# Mutating a minibinder against a DUF1795 domain-containing protein

The target is a DUF1795 domain-containing protein from Bacteroidota, and the sequence used here may represent just one domain of it.

Target sequence: MRNIKAFLLVLSLLATTGFYSCKTTSGPATSQTKTAVPTDPLQLLKVNYNSPWLGITVADKKITKVKTLNHFKESNFSSTPDSVSTEMLMDGVALSDSILNVLNKLIDEKKFWELEDNYGAPEGLRFYPYTISVERNEKIKTVTFRSNPSYGLAPSGFTAIQKFLEEMK

The site is built largely from strands and loops. It includes the target's aromatic W53, Y128 and Y130, a loop bearing F72 and F77, the positively charged R126, and a loop running from N148 to L153. The binder is a helical, 83-residue miniprotein.

Starting binder: MEEERRRERLRREAEERFRVLQAILERGGPEGLEEYAYEESENPDPRRREDIEDFLHGRYGDKDPKAYERIMERLAEERARRR

Co-folded model of the target and the binder:
């Protein structure tokens, strides 16, 4: 009963105050606060994933995926390529708010903010680097997994976010 | 000419090593590759472990990264089990 009345009053007050800054595509010409106030938190979500052969960036409600192609001459018997090129798999493809909300929830469900900064092999040893960076609500965290089979696996939360990003179309 | 023949021989030897590792992987998976690192020894040969990693990265990393990652996960599990 009281919630229904409070809800209607809140809607009326919001309608009369009019979200001076929210509902207009062009605010008052002289108002500088229009240009300085972000209106959509999903617009500010940034996620960056990097591996030796794949980079994925989610920013501005868009996804970009870049594949790394390693080139080896026949005389090169090492794991270090002779040259490297890139292939754009996705170039700023728009993402729905629905998909972005799933990603946002996954980051919390997998407790990304509570992960350690580093996992896997120590620096100075041989490894293959994987990173996930998340920027949200003016907070940024980067988690690094230095992959080496002798030094364990990435945490399941890291892997779950990685797989979600890799599977985004 | 002798230098060219030496380079060609080294290349053939590298290719033969990778064929052997491919056959081991196909027969016994990542667990079979780790067993190969212990062949005739009580402890893993670090050189064989590096060869296995180079083989997996070179053969799968560029062409099928998802397969590479699955194989490396199983290899990590096997190495942890043998620890």
């Amino acid at each position: 009963m009281r919630n229904i009345k409070a809800f209607l009053l809140v809607l009326s007050l919001l309608a009369t105050t009019g979200f001076y800054s929210c509902k207009t595509t062009s605010g008052p010409a002289t108002s500088q606060t229009k240009t300085a106030v972000p209106t959509d938190p999903l617009q500010l979500l940034k996620v960056n994933y990097n591996s030796p052969w794949l980079g994925i960036t989610v920013a501005d409600k868009k996804i970009t995926k870049v594949k790394t192609l390693n080139h080896f001459k026949e005389s090169n018997f090492s794991s270090t390529p002779d040259s490297v090129s890139t292939e754009m798999l996705m170039d700023g493809v728009a993402l729905s708010d629905s998909i972005l909300n799933v990603l946002n929830k996954l980051i919390d469900e997998k407790k990304f903010w509570e992960l350690e900064d580093n996992y896997g092999a120590p620096e100075g040893l041989r490894f293959y680097p994987y990173t996930i960076s998340v920027e949200r609500n003016e907070k940024i965290k980067t988690v690094t997994f230095r992959s080496n089979p002798s030094y364990g696996l990435a945490p399941s939360g890291f892997t779950a976010i990685q797989k979600f990003l890799e599977e985004m179309k | 000419m002798e230098e060219e023949r030496r380079r060609e021989r080294l290349r053939r030897e590298a290719e033969e090593r990778f064929r052997v590792l491919q056959a081991i992987l196909e027969r016994g998976g990542p667990e079979g590759l780790e067993e190969y690192a212990y062949e005739e020894s009580e402890n893993p040969d670090p050189r064989r472990r590096e060869d296995i990693e180079d083989f997996l990265h070179g053969r799968y990393g560029d062409k099928d990264p998802k397969a590479y990652e699955r194989i490396m996960e199983r290899l990590a599990e096997e190495r942890a089990r043998r620890r």

All structures and binding effects described here come from computation, and none was measured in the laboratory. Each mutant is compared with the template, the best design up to that point.

## M72Q

The binder's M72, in helix 4, packs against the target's P149. With glutamine in its place, predicted affinity decreases. The mutant has no reliably modelled binding pose, but a polar amide is plausibly a poorer partner for the proline ring than methionine's nonpolar side chain.

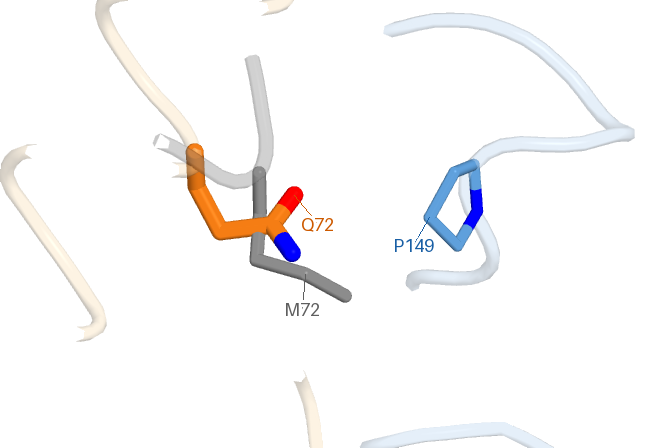
M72Q overlaid on the template's pose near P149, with the old side chain in gray, the new one in orange and target residues in blue. Here and below, any dashes link polar atoms that lie close in one sampled model; the text follows the consensus of the predictions, so the two can differ.

## G58Y

G58, in the binder's helix 3, has no side chain and no consistent contact with the target. Tyrosine here is predicted to stabilize the complex. Its ring lies against the target's F72 and F77, probably burying hydrophobic surface that glycine left uncovered. G58Y becomes the template.

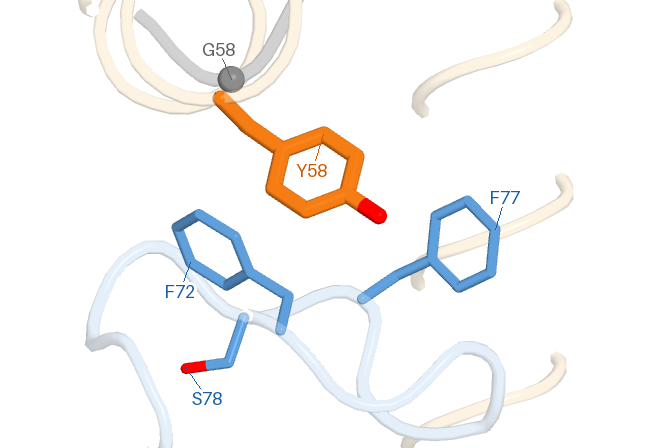
G58Y with the target's F72, F77 and S78.

## E69R

In helix 4, the binder's E69 hydrogen-bonds to the target's Y130 and Q162, rests on Y130 and forms a salt bridge with K163, but also sits near the like-charged E166. Reversing its charge leaves predicted affinity essentially unchanged, and the template stays. Arginine pairs with E166 and touches Q162 while giving up the hydrogen bonds and the K163 bridge, so gains and losses may cancel.

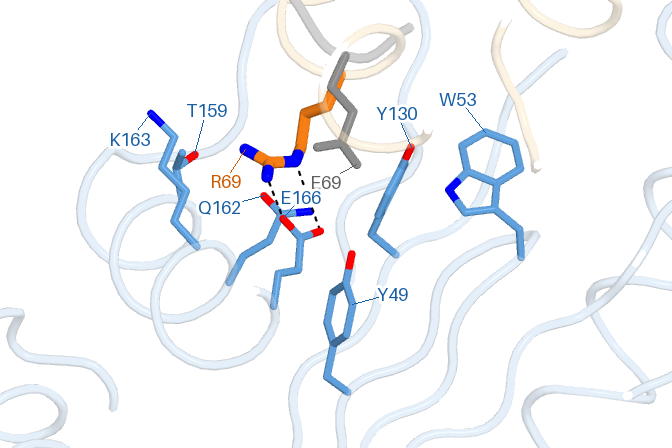
E69R among target residues including Y130, Q162, K163 and E166.

## A76F

The small A76 of the binder's helix 4 nestles against the target's P149 and L153. Phenylalanine has a strongly negative predicted effect. No dependable pose emerges, and the likely explanation is that a large ring cannot fit where a methyl group already reaches the target.

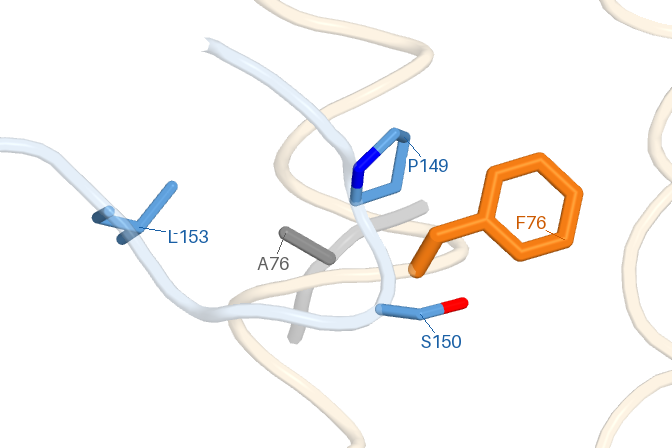
A76F overlaid on the template's pose, beside the target's P149, S150 and L153.

## D54W

From helix 3, the binder's D54 touches the target's S79 and forms a salt bridge with R126. The tryptophan mutant is inferior by the score, and its placement on the target is uncertain. Removing a charge partner for R126 and adding bulk at a polar spot could each contribute.

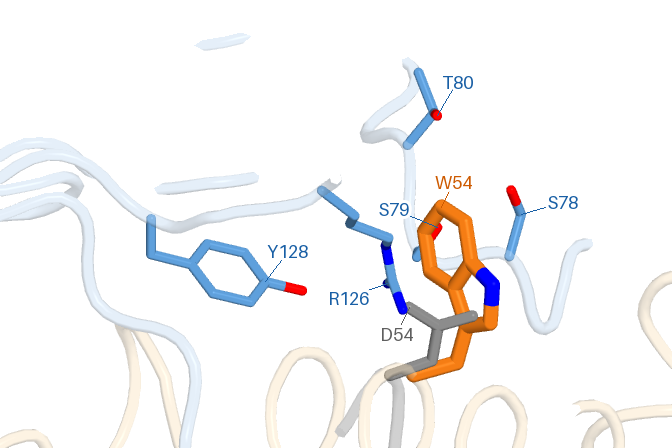
D54W overlaid on the template's pose, with target residues including S79, R126 and Y128.

## R49S

R49, in the binder's helix 3, only grazes the target's S150. The predicted effect of serine is neutral, so the mutation is not kept. Serine makes no lasting target contact, while the binder's neighboring E50 now packs against the target's R126. The long arginine seems to contribute little in this template.

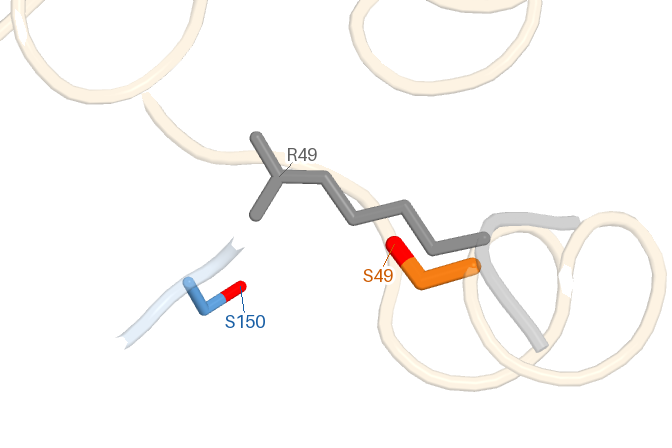
R49S near the target's S150.

## L75M

The binder's L75 is another helix 4 residue resting on the target's P149. Although methionine is a conservative replacement, predicted affinity decreases sharply. The model cannot place this mutant with confidence. Leucine's branched shape may matter here, since hydrophobicity alone does not appear to be enough.

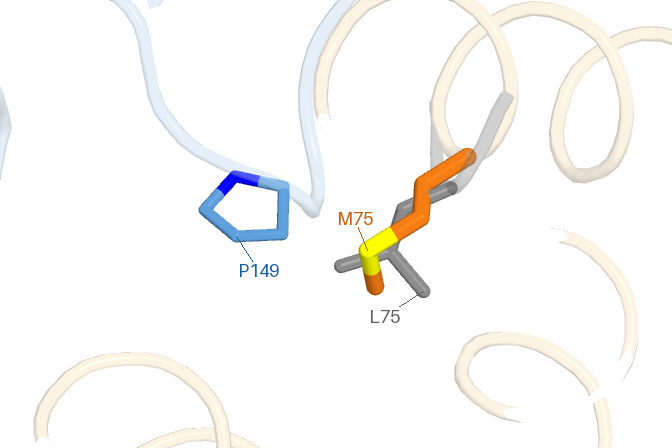
L75M beside the target's P149.

## E50Y

E50, in the binder's helix 3, meets the target's R126 through a backbone hydrogen bond. Substituting tyrosine is predicted to destabilize the complex. The ring packs against R126, but the hydrogen bond is gone. A bulky, neutral residue may suit the surroundings of this arginine less well than an acidic one.

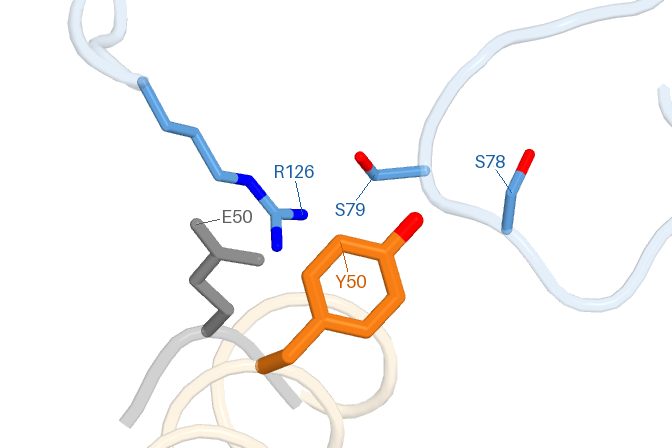
E50Y with the target's S78, S79 and R126.

## E50D

The same binder glutamate, with its backbone hydrogen bond to the target's R126, is now shortened to aspartate. Predicted affinity increases. D50 only brushes R126 in this model, so the contacts do not explain the gain, though a compact negative charge may sit more comfortably near the arginine. The template becomes E50D/G58Y.

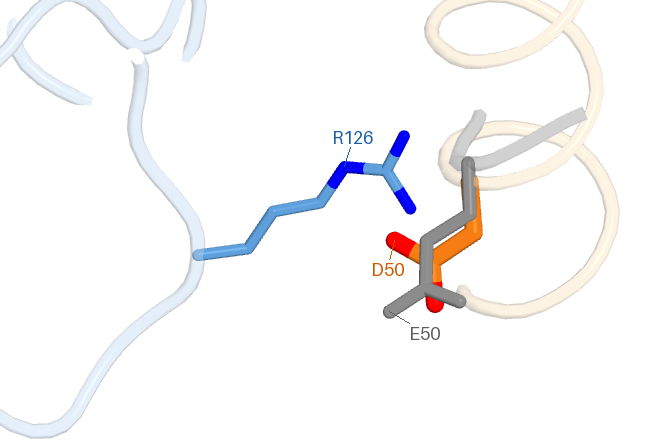
E50D next to the target's R126.

## R49K

The binder's R49, still in marginal contact with the target's S150, is exchanged for lysine, which keeps the positive charge. By the score, this mutant is far inferior. Yet lysine hydrogen-bonds to S150, and the binder's D50 now packs against the target's R126. These contacts offer no explanation, especially as serine was tolerated here in the earlier template. An added hydrogen bond does not guarantee a better prediction.

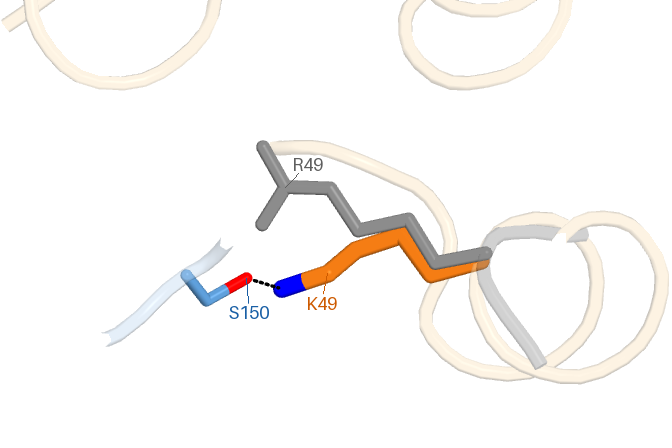
R49K near the target's S150.

## Y58M

In the current template, the binder's Y58 lies against the target's F72, F77 and S78. Methionine makes no appreciable difference to predicted affinity, and tyrosine is retained. M58 loses S78 but still covers both phenylalanines, suggesting that this position needs a sizeable hydrophobic side chain, aromatic or not.

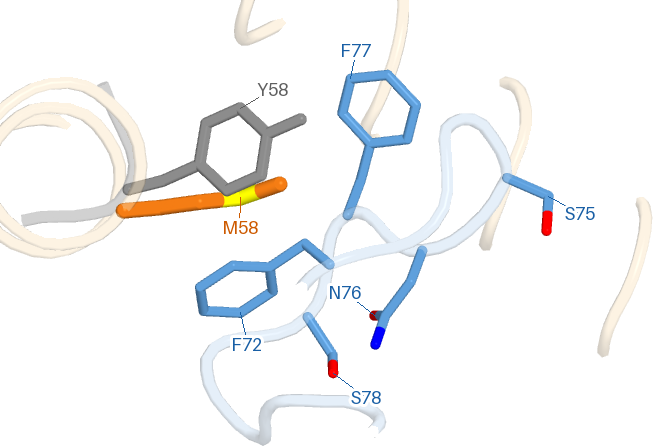
Y58M beside the target loop containing F72, F77 and S78.

## L75H

The binder's L75, packed against the target's P149, is next changed to histidine. This is predicted to destabilize the complex severely, and no convincing pose is found. A flat, polar ring probably cannot reproduce leucine's fit. Together with L75M, the result points to a position that is selective about shape.

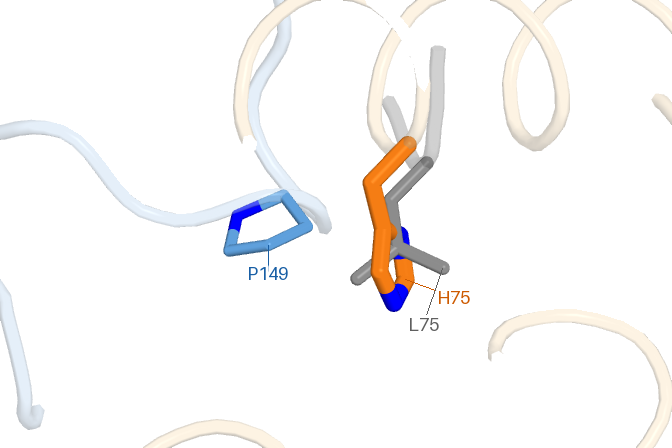
L75H beside the target's P149.

## R79E

R79, in the binder's helix 4, packs along the target's P149 and S150 and hydrogen-bonds to S150. For glutamate, the predicted effect is negative. The packing survives, but the S150 hydrogen bond disappears, as does the one between the binder's E69 and the target's Q162. Arginine's reach and ability to donate hydrogen bonds may help seat this helix.

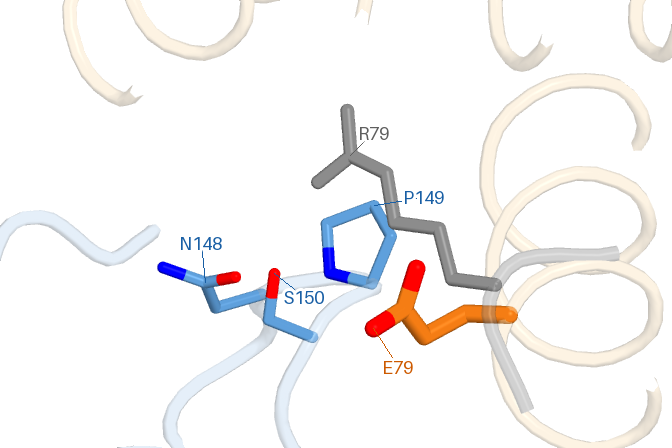
R79E with the target's N148, P149 and S150.

## G61P

The binder's G61, in helix 3, makes only glancing contact with the target's W53. Proline brings a large decrease in predicted affinity. It does pack against W53, and the binder's R59 gains contact with the target's F72 and a hydrogen bond to the N76 backbone. However, the binder's P65 leaves W53, and E69 loses its hydrogen bonds to the target's Y130 and Q162. Proline's constrained backbone probably distorts this stretch and displaces the start of helix 4.

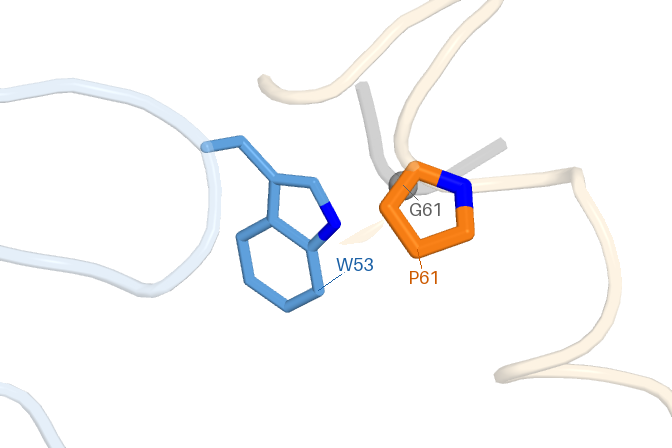
G61P next to the target's W53.

## E15T

E15, in the binder's helix 1, leans on the target's F77. The threonine mutant is about equal by the score and is not carried forward. It loses F77 and merely skims the target's S75, which suggests that the original contact is worth little.

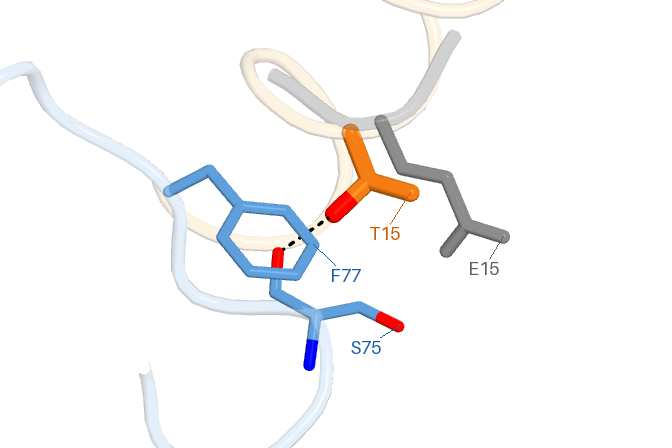
E15T with the target's S75 and F77.

## H57V

In helix 3, the binder's H57 packs against the target's W53 and Y128. With valine, predicted affinity increases markedly. V57 keeps both aromatic partners and adds the target's S79. Elsewhere, the binder's R49 gains a hydrogen bond to the target's S150 and D62 reaches the target's L69, while the binder's E53 loses contact with P149. A compact, nonpolar side chain probably fits this aromatic surface better than a polar ring, letting the helix settle. The template is now E50D/H57V/G58Y.

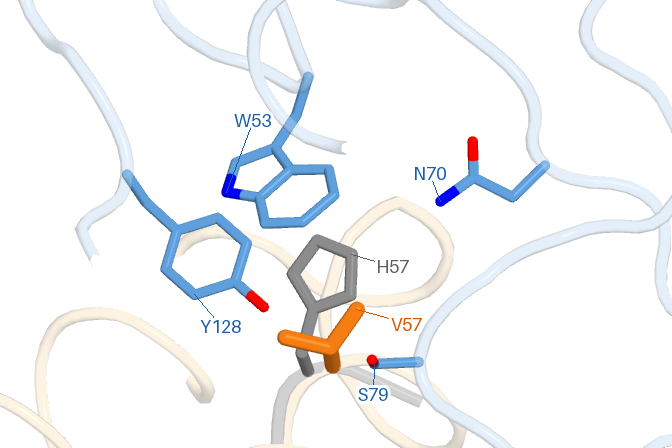
H57V among the target's W53, N70, S79 and Y128.

## A76L

The binder's A76, still tucked against the target's P149 and L153, is enlarged to leucine. The predicted effect is strongly negative, with no trustworthy pose. Both an aliphatic and an aromatic replacement fare badly here, so limited space is the likeliest cause.

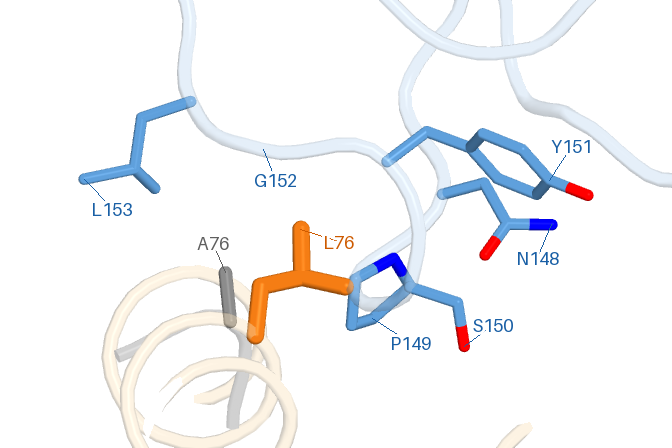
A76L overlaid on the template's pose, beside the target loop from N148 to L153.

## The final design: E50D/H57V/G58Y

The best design overall carries three mutations, all in helix 3. It is far superior to the starting binder by the score, and its interface is modelled with confidence.

Final binder: MEEERRRERLRREAEERFRVLQAILERGGPEGLEEYAYEESENPDPRRRDDIEDFLVYRYGDKDPKAYERIMERLAEERARRR

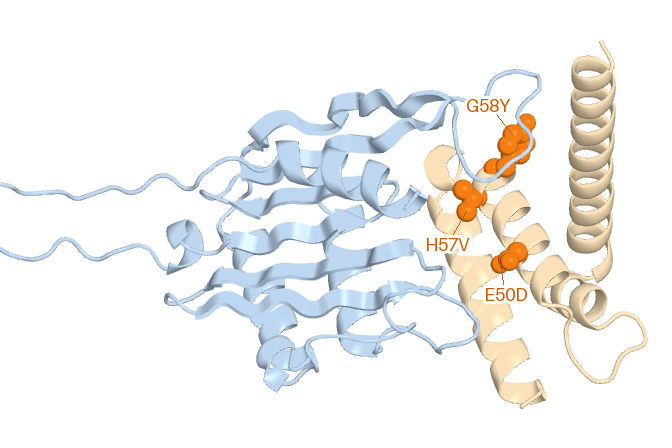
The whole final complex, with the target in pale blue, the binder in pale orange and the side chains that differ from the start as orange spheres.

## What this target wants from a binder

On helix 3, the predictions favor hydrophobic side chains matched to the target's aromatic surfaces. At binder position 57, compact valine suits W53 and Y128. At position 58, a larger residue such as tyrosine or methionine covers F72 and F77. Near the target's R126 they favor acidic residues: the binder's D50, E53 and D54 all form salt bridges with it in the final model, and bulky aromatics at 50 or 54 lower predicted affinity.

On helix 4, the predictions favor preserving the close fit around the target's P149 and L153. That means methionine at binder position 72, leucine at 75 and a small alanine at 76, with arginine at 79 to hydrogen-bond to the target's S150. Every replacement tried at these positions weakens predicted binding, including the hydrophobic ones.

Binder positions 15 and 69 appear more forgiving, though each was tested with only one alternative. Position 49 accepts serine in one template but fares very poorly with lysine in another. Beyond that lysine, the predictions argue against proline at 61, extra bulk at 76 and polar residues at 72 or 75.